# Side-chain changes in a minibinder against a betaproteobacterial lysozyme

The target was a lysozyme from Betaproteobacteria, possibly one domain of a larger protein. Its modelled binding site combined several largely hydrophobic helical surfaces with a charged patch and neighbouring loops.

Target sequence: MRAPGPLYIIAAGTLAAAAYVWWTNSQALATDTSDGTDSDSASDWTGSFSDMGSTVSNLFTSVSSAVSDPNVQAFLTLIRTGEGTTGPNGYRTLYGGGLFTSYADHPPGTVTASGITSSAAGAYQILAGTWAEIKLAYSLPDFSPASQDIAAVALIKRRGALADVEAGRFDAAIAKCAKEWASLPGSPYGQPTLTLDRAHQVLADAGGTQTDGAYA

Starting binder, 93 residues in a three-helix fold: SPSEESLARIFDLLFQLQEIFEMYRTGRRSDRRPYQAGDDPEEAMAGLAEVVFMVAAQIQANLRNMGASEEQIASFMRRFMRIVAEKMRRLQQ

Co-folded model of the target and the binder:
Amino acid sequence: MRAPGPLYIIAAGTLAAAAYVWWTNSQALATDTSDGTDSDSASDWTGSFSDMGSTVSNLFTSVSSAVSDPNVQAFLTLIRTGEGTTGPNGYRTLYGGGLFTSYADHPPGTVTASGITSSAAGAYQILAGTWAEIKLAYSLPDFSPASQDIAAVALIKRRGALADVEAGRFDAAIAKCAKEWASLPGSPYGQPTLTLDRAHQVLADAGGTQTDGAYA
Amino acid sequence: SPSEESLARIFDLLFQLQEIFEMYRTGRRSDRRPYQAGDDPEEAMAGLAEVVFMVAAQIQANLRNMGASEEQIASFMRRFMRIVAEKMRRLQQ
């Protein structure tokens, strides 16, 4: 696989153009590794990128390691319960209840059911556009059950709820994640939702330890 | 070669990120439920910023795999982040 030509770069936009310029400059500099001449920019970025790298690494680690946390597993079970995806085909479920067959990537296309057109797929009913973001951000290799679980945790984190879930503050986490999954109590989308009582029962049965609300 | 593979991965990351920005610019995230896709611009920008920072980390790793020095990495990332910041600013108009 080779770098694209300059006409492709121009057509593809400014991000690709920046990579092309960098690549051509790197080829010009490949024979000389001593680089003390560009002093005005490098020191500004070095400190910034060290801080960003640590922040990004911590986010990545917190998402990938959180899948094994018992409270996170219970909350993932809650989401699947509300989405109707806890059965043996849950990770292969399309919007509307049909199945897809390949875990290579998010399935293509949309389904129209009950007057709604959606690309939602898998155990967490992840939209194709949402998947494109999360797959890219987390370098997910496929749409396997393991990748779907990581993506769901990433979405919980994006809603600001992962620390709540880990700490057992499930009422807080449900409130924050209701914008992400329409089946959660308090969801603003006018679709059928789990009752809060049922959500609490599912969490307890799945091994969650609640620390907030009426069950505290 | 390993360097060519890492460079190809960087271009692939940048191309996919450009497609994400195009989705935001055109509103092509319409396959999201309406309330999620357009309901809260601040949440959308925060999500996009997370994508950008995670992609930046992957680019840095690939530049290191190519043997780039920390100074070369910082130079690339400064230019990358300037371009990304301008794209994000235009989305917020």

Every structure and binding outcome here came from computation rather than experiment.

## Binder helix 2 and the charged patch

Introduced into the starting binder, E50->K/V55->S severely impaired predicted binding. Binder E50 had formed a salt bridge with target R158, and binder V55 had rested against target L136. The variant could not be placed reliably. Charge repulsion and lost hydrophobic contact were both plausible causes, but the design did not separate them.

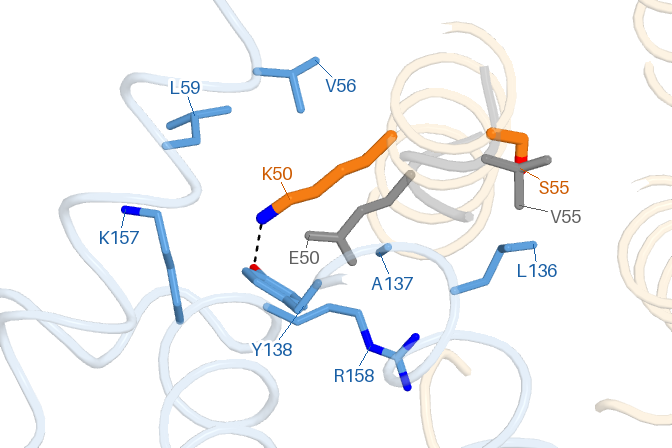
Binder E50->K/V55->S, with the old side chains in gray, the new ones in orange and target residues including L136 and R158 in blue. Here and below, any dashes link polar atoms that lie close in one sampled model; the description keeps to bonds found in a majority of the models.

With E50->P, predicted binding deteriorated relative to the start. The salt bridge gave way to a glancing contact with target A137, the binder shifted, and its L17 lost target L136. Proline removes the charge and can distort a helix, and either may have mattered. The starting binder remained the best design so far.

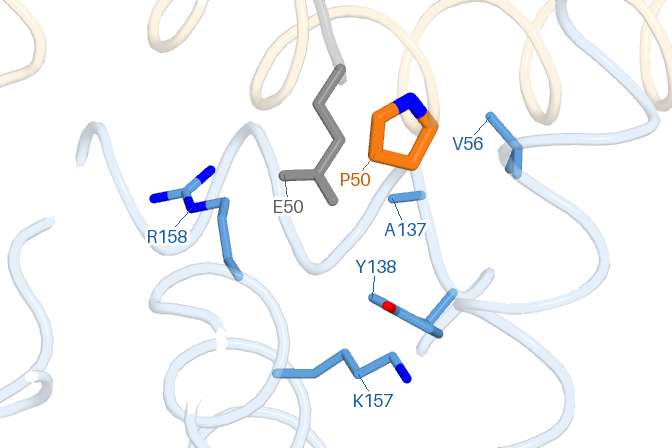
Binder E50->P with target V56, A137, Y138, K157 and R158.

## Binder helices 1 and 3

For Q18->D, the predicted effect was an increase in binding, and the change was carried forward. Binder Q18 had only grazed target A12, T14 and L15. The aspartate lay against target G13 and L15 and hydrogen-bonded to the backbone of T14, L15 and A16. It probably capped this target helix, whose first turn offers free amide groups to a short, negatively charged side chain.

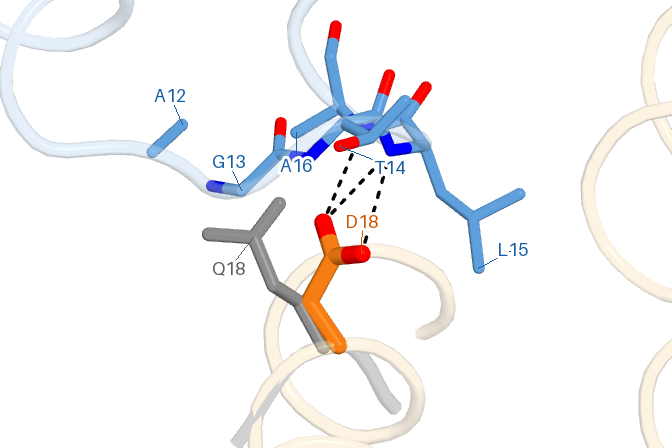
Binder Q18->D beside target residues A12 to A16.

The prediction for S75->D was essentially flat binding, and the change was set aside. A marginal contact with target W22 became a hydrogen bond, while binder R79 lost its salt bridge to target D35. The two effects may have cancelled.

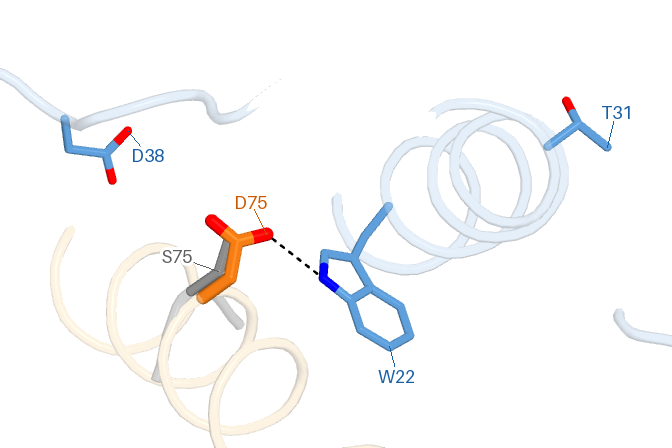
Binder S75->D with target W22, T31 and D38.

The R79->G variant was predicted to bind about as tightly as the best design so far and was not kept. Glycine gave up the salt bridge to target D35, while binder K87 gained a hydrogen bond to target T14. The bridge therefore appeared dispensable or readily offset.

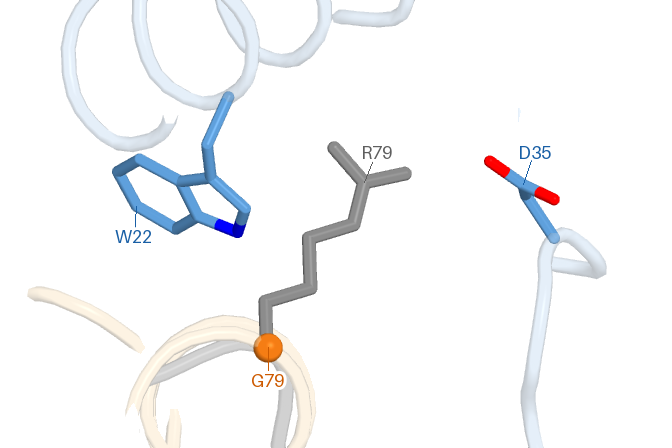
Binder R79->G with target W22 and D35.

## Binder helices 1 and 2 beside the target's acidic and basic residues

Swapped into the best design so far, Q16->F sharply weakened predicted binding. Binder Q16 had lain against target L136, and with phenylalanine no dependable binding arrangement emerged. Although leucine is a natural partner for an aromatic ring, this spot may have lacked room for a bulky, rigid group.

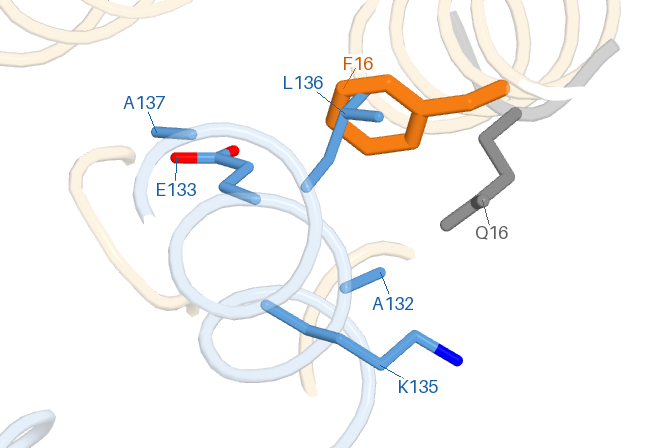
Binder Q16->F overlaid on the earlier design's pose, with target residues including E133, K135 and L136.

With G47->A, predicted binding improved, making this the best design so far. Binder G47 in helix 2 had scarcely reached target R158, whereas the added methyl group settled against it. Binder D18 also gained a hydrogen bond to the backbone of target G13. Alanine plausibly filled a small gap while steadying the helix.

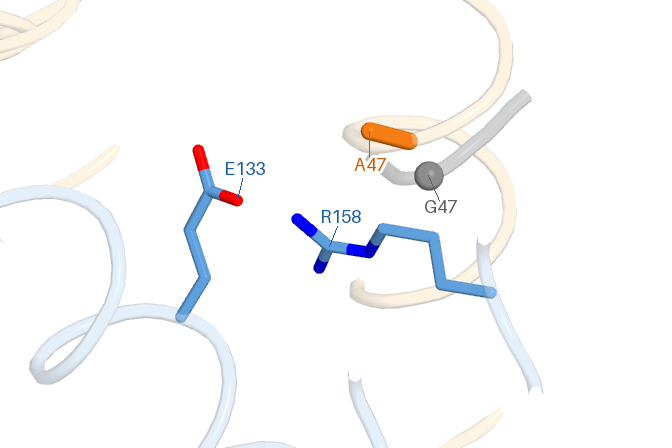
Binder G47->A with target E133 and R158.

The computed effect of R9->L was a large decrease in binding. Binder R9 in helix 1 had hydrogen-bonded to target S139, and the variant had no well-defined position on the target. Leucine's side chain cannot make that bond, suggesting a need for reach and polarity here.

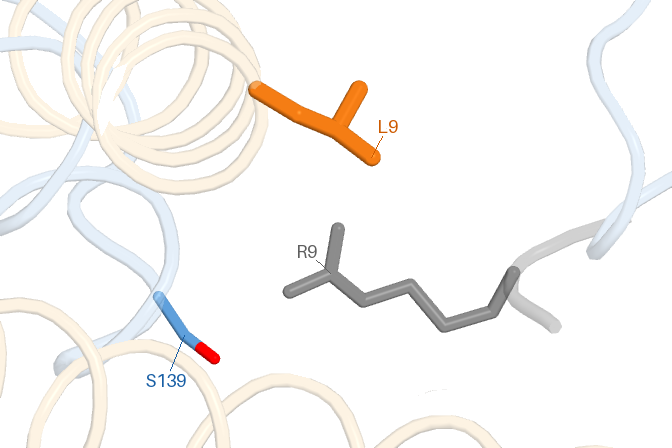
Binder R9->L overlaid on the earlier design's pose, with target S139.

For D18->E/Y24->R, predicted binding was sharply down. Binder D18 had bonded to the backbone of target G13, L15 and A16, and binder Y24 had both touched and hydrogen-bonded to target E133. No reliable complex was obtained. The longer glutamate may have misfit the helix cap, or arginine may have poorly replaced the ring despite its complementary charge.

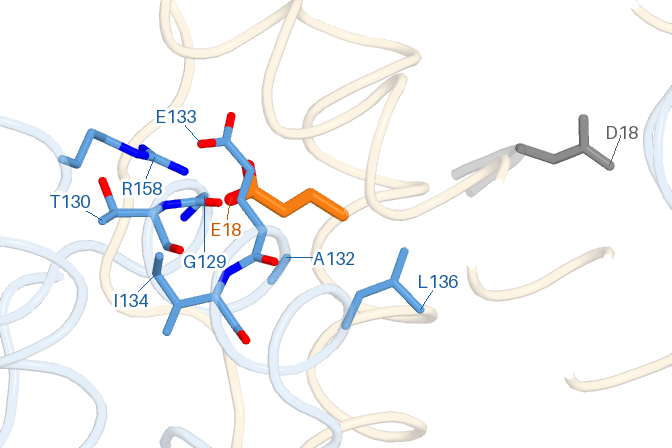
Binder D18->E overlaid on the earlier design's pose, with target residues including G129, E133, L136 and R158.

## Binder loops and neighbouring helix positions

The A68->G/Q72->E variant was expected to bind about as well as the best design so far and was not retained. Binder loop position 68 had no persistent target contact in either form. Binder Q72 had brushed target W22 and S26, and glutamate brushed only W22, consistent with both positions being peripheral.

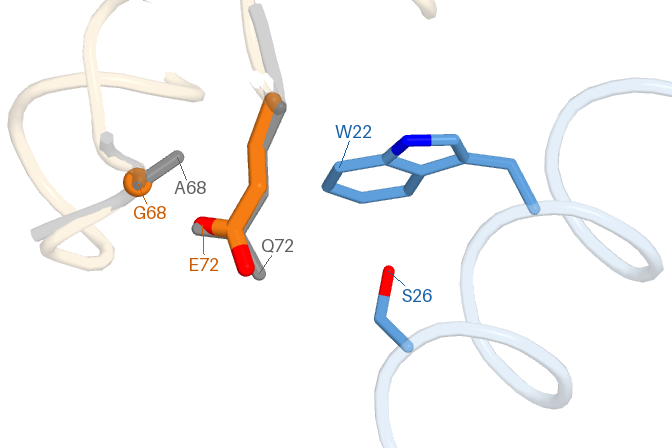
Binder A68->G/Q72->E with target W22 and S26.

Placed in the best design so far, D18->F/R29->H impaired predicted binding. Phenylalanine touched target A11 and L15 but lacked the aspartate's bonds to the target backbone. Histidine lost the salt bridge from binder R29 to target E133, along with a like-charge approach to target R158, and the binder shifted. Either polar loss could have contributed.

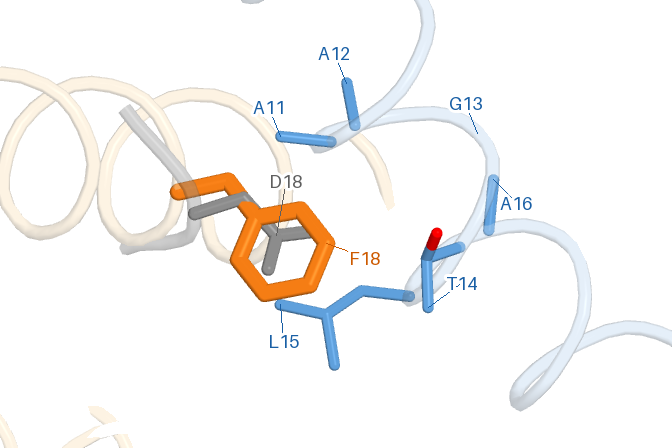
Binder D18->F beside target residues A11 to A16.

With M23->N, modelled binding fell below that of the best design so far. Binder M23 in helix 1 had covered target G129, whereas asparagine made no lasting contact. A long, nonpolar side chain probably suited the shallow surface left by a glycine.

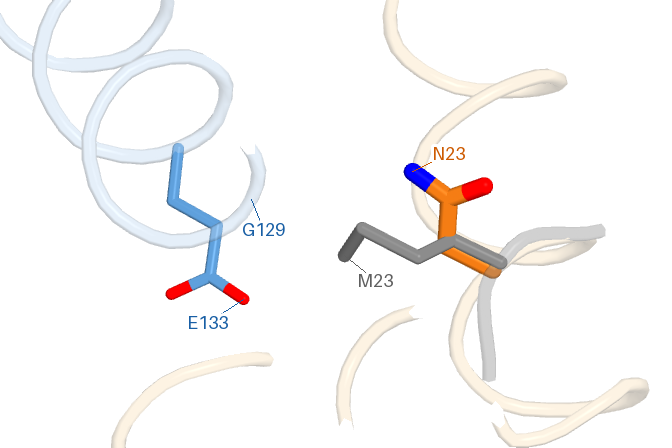
Binder M23->N with target G129 and E133.

The predicted result of V55->R was a large decrease in binding. Binder V55 had sat against target L136, and the arginine variant could not be positioned with confidence. Together with the earlier design containing serine here, this suggested a preference for a compact hydrophobic residue, although only arginine was tested alone.

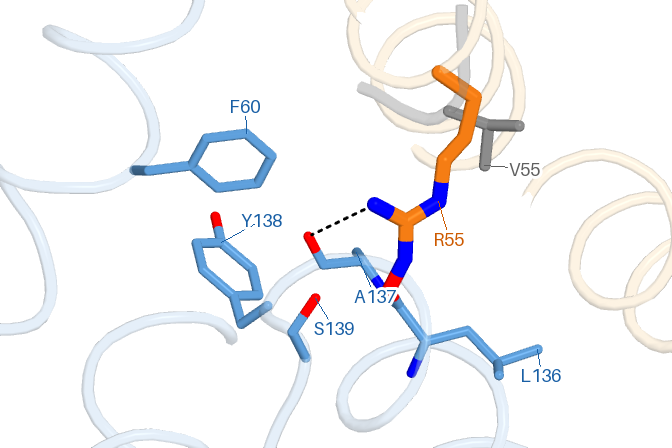
Binder V55->R overlaid on the earlier design's pose, with target F60 and L136 to S139.

For A37->W, predicted binding was about level, and the change was not adopted. Binder A37 had made no consistent target contact, while tryptophan reached from the loop to target Y189. The contacts did not explain why this brought no clear benefit.

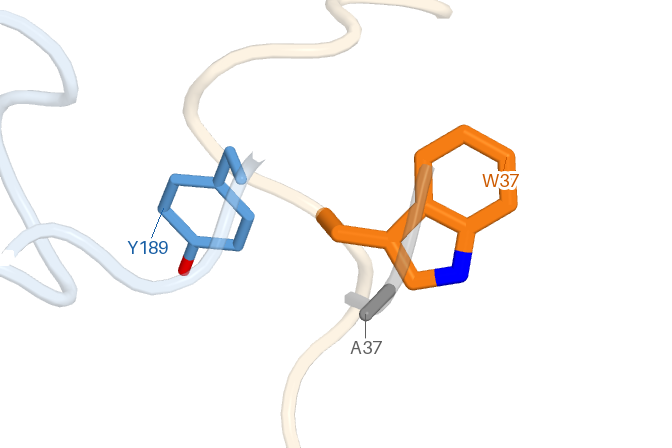
Binder A37->W with target Y189.

## Binder helices 2 and 3 and the loop after helix 1

The A57->G/S75->D variant was predicted to bind far more tightly than the best design so far, and both changes were carried forward. Binder A57 had pressed against target M52 and V56, whereas glycine only skimmed these residues and G53. Binder D75 hydrogen-bonded to target W22. Farther away, binder D31 gained a backbone-to-backbone hydrogen bond with target S119, and binder R32 gained contacts with target I116 and S118. S75->D alone had been neutral in an earlier background, which pointed to the glycine or to a combined effect. Removing a methyl group may have let the helices seat differently, but A57->G was never tested alone.

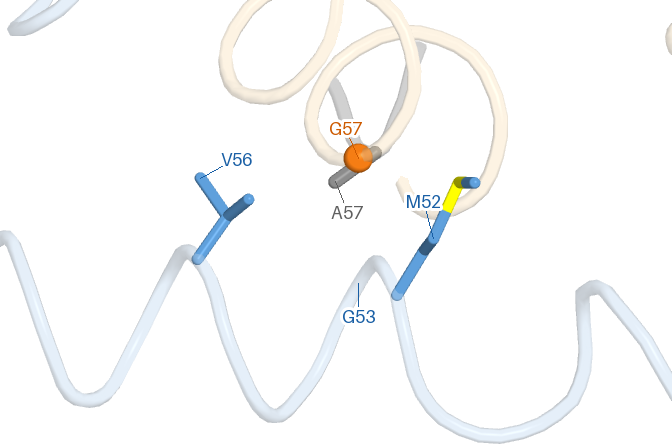
Binder A57->G with target M52, G53 and V56.

Added to the best design so far, R33->P left predicted binding much the same and was not kept. Binder R33 had contacted target T117 and formed a backbone hydrogen bond with it. Proline, which has no amide hydrogen, lay against target I116 instead. Neighbouring loop contacts rearranged and may have compensated.

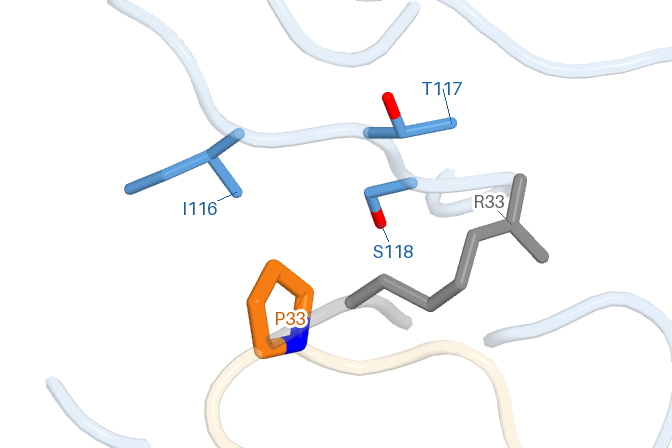
Binder R33->P beside target I116, T117 and S118, with the old binder overlaid on the new pose.

## What the predictions favored

The best design overall carried Q18->D/G47->A/A57->G/S75->D. It had a confidently modelled interface and was predicted to bind far better than the start.

Final sequence: SPSEESLARIFDLLFQLDEIFEMYRTGRRSDRRPYQAGDDPEEAMAALAEVVFMVAGQIQANLRNMGASEEQIADFMRRFMRIVAEKMRRLQQ

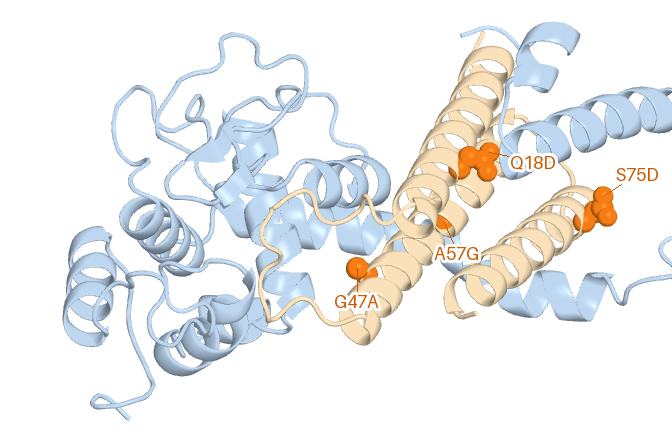
The whole final complex, with the target in pale blue, the binder in pale orange and the side chains that differ from the start as orange spheres.

The predictions favored a broad hydrophobic face with precisely placed polar groups. In the final model, binder F11, L14, F76 and F80 covered the target helix spanning L15 to W22, while binder F53, M54 and M77 met the stretch from target F49 to F60. These positions were not varied.

Among the binder positions tested, the predictions favored aspartate at 18 for the target's exposed helix backbone, alanine at 47 against target R158, methionine at 23 over target G129, and valine at 55 beside target L136. They also favored glycine at 57 together with aspartate at 75, and keeping binder R9, Q16 and E50. Support for binder Y24 and R29, both partners of target E133, came only from paired changes.

The changes to avoid, by these predictions, were aromatic or charged bulk beside target L136, leucine at binder position 9, a short polar residue at 23, and proline at 50. An extra contact at the rim was not in itself enough to improve predicted binding.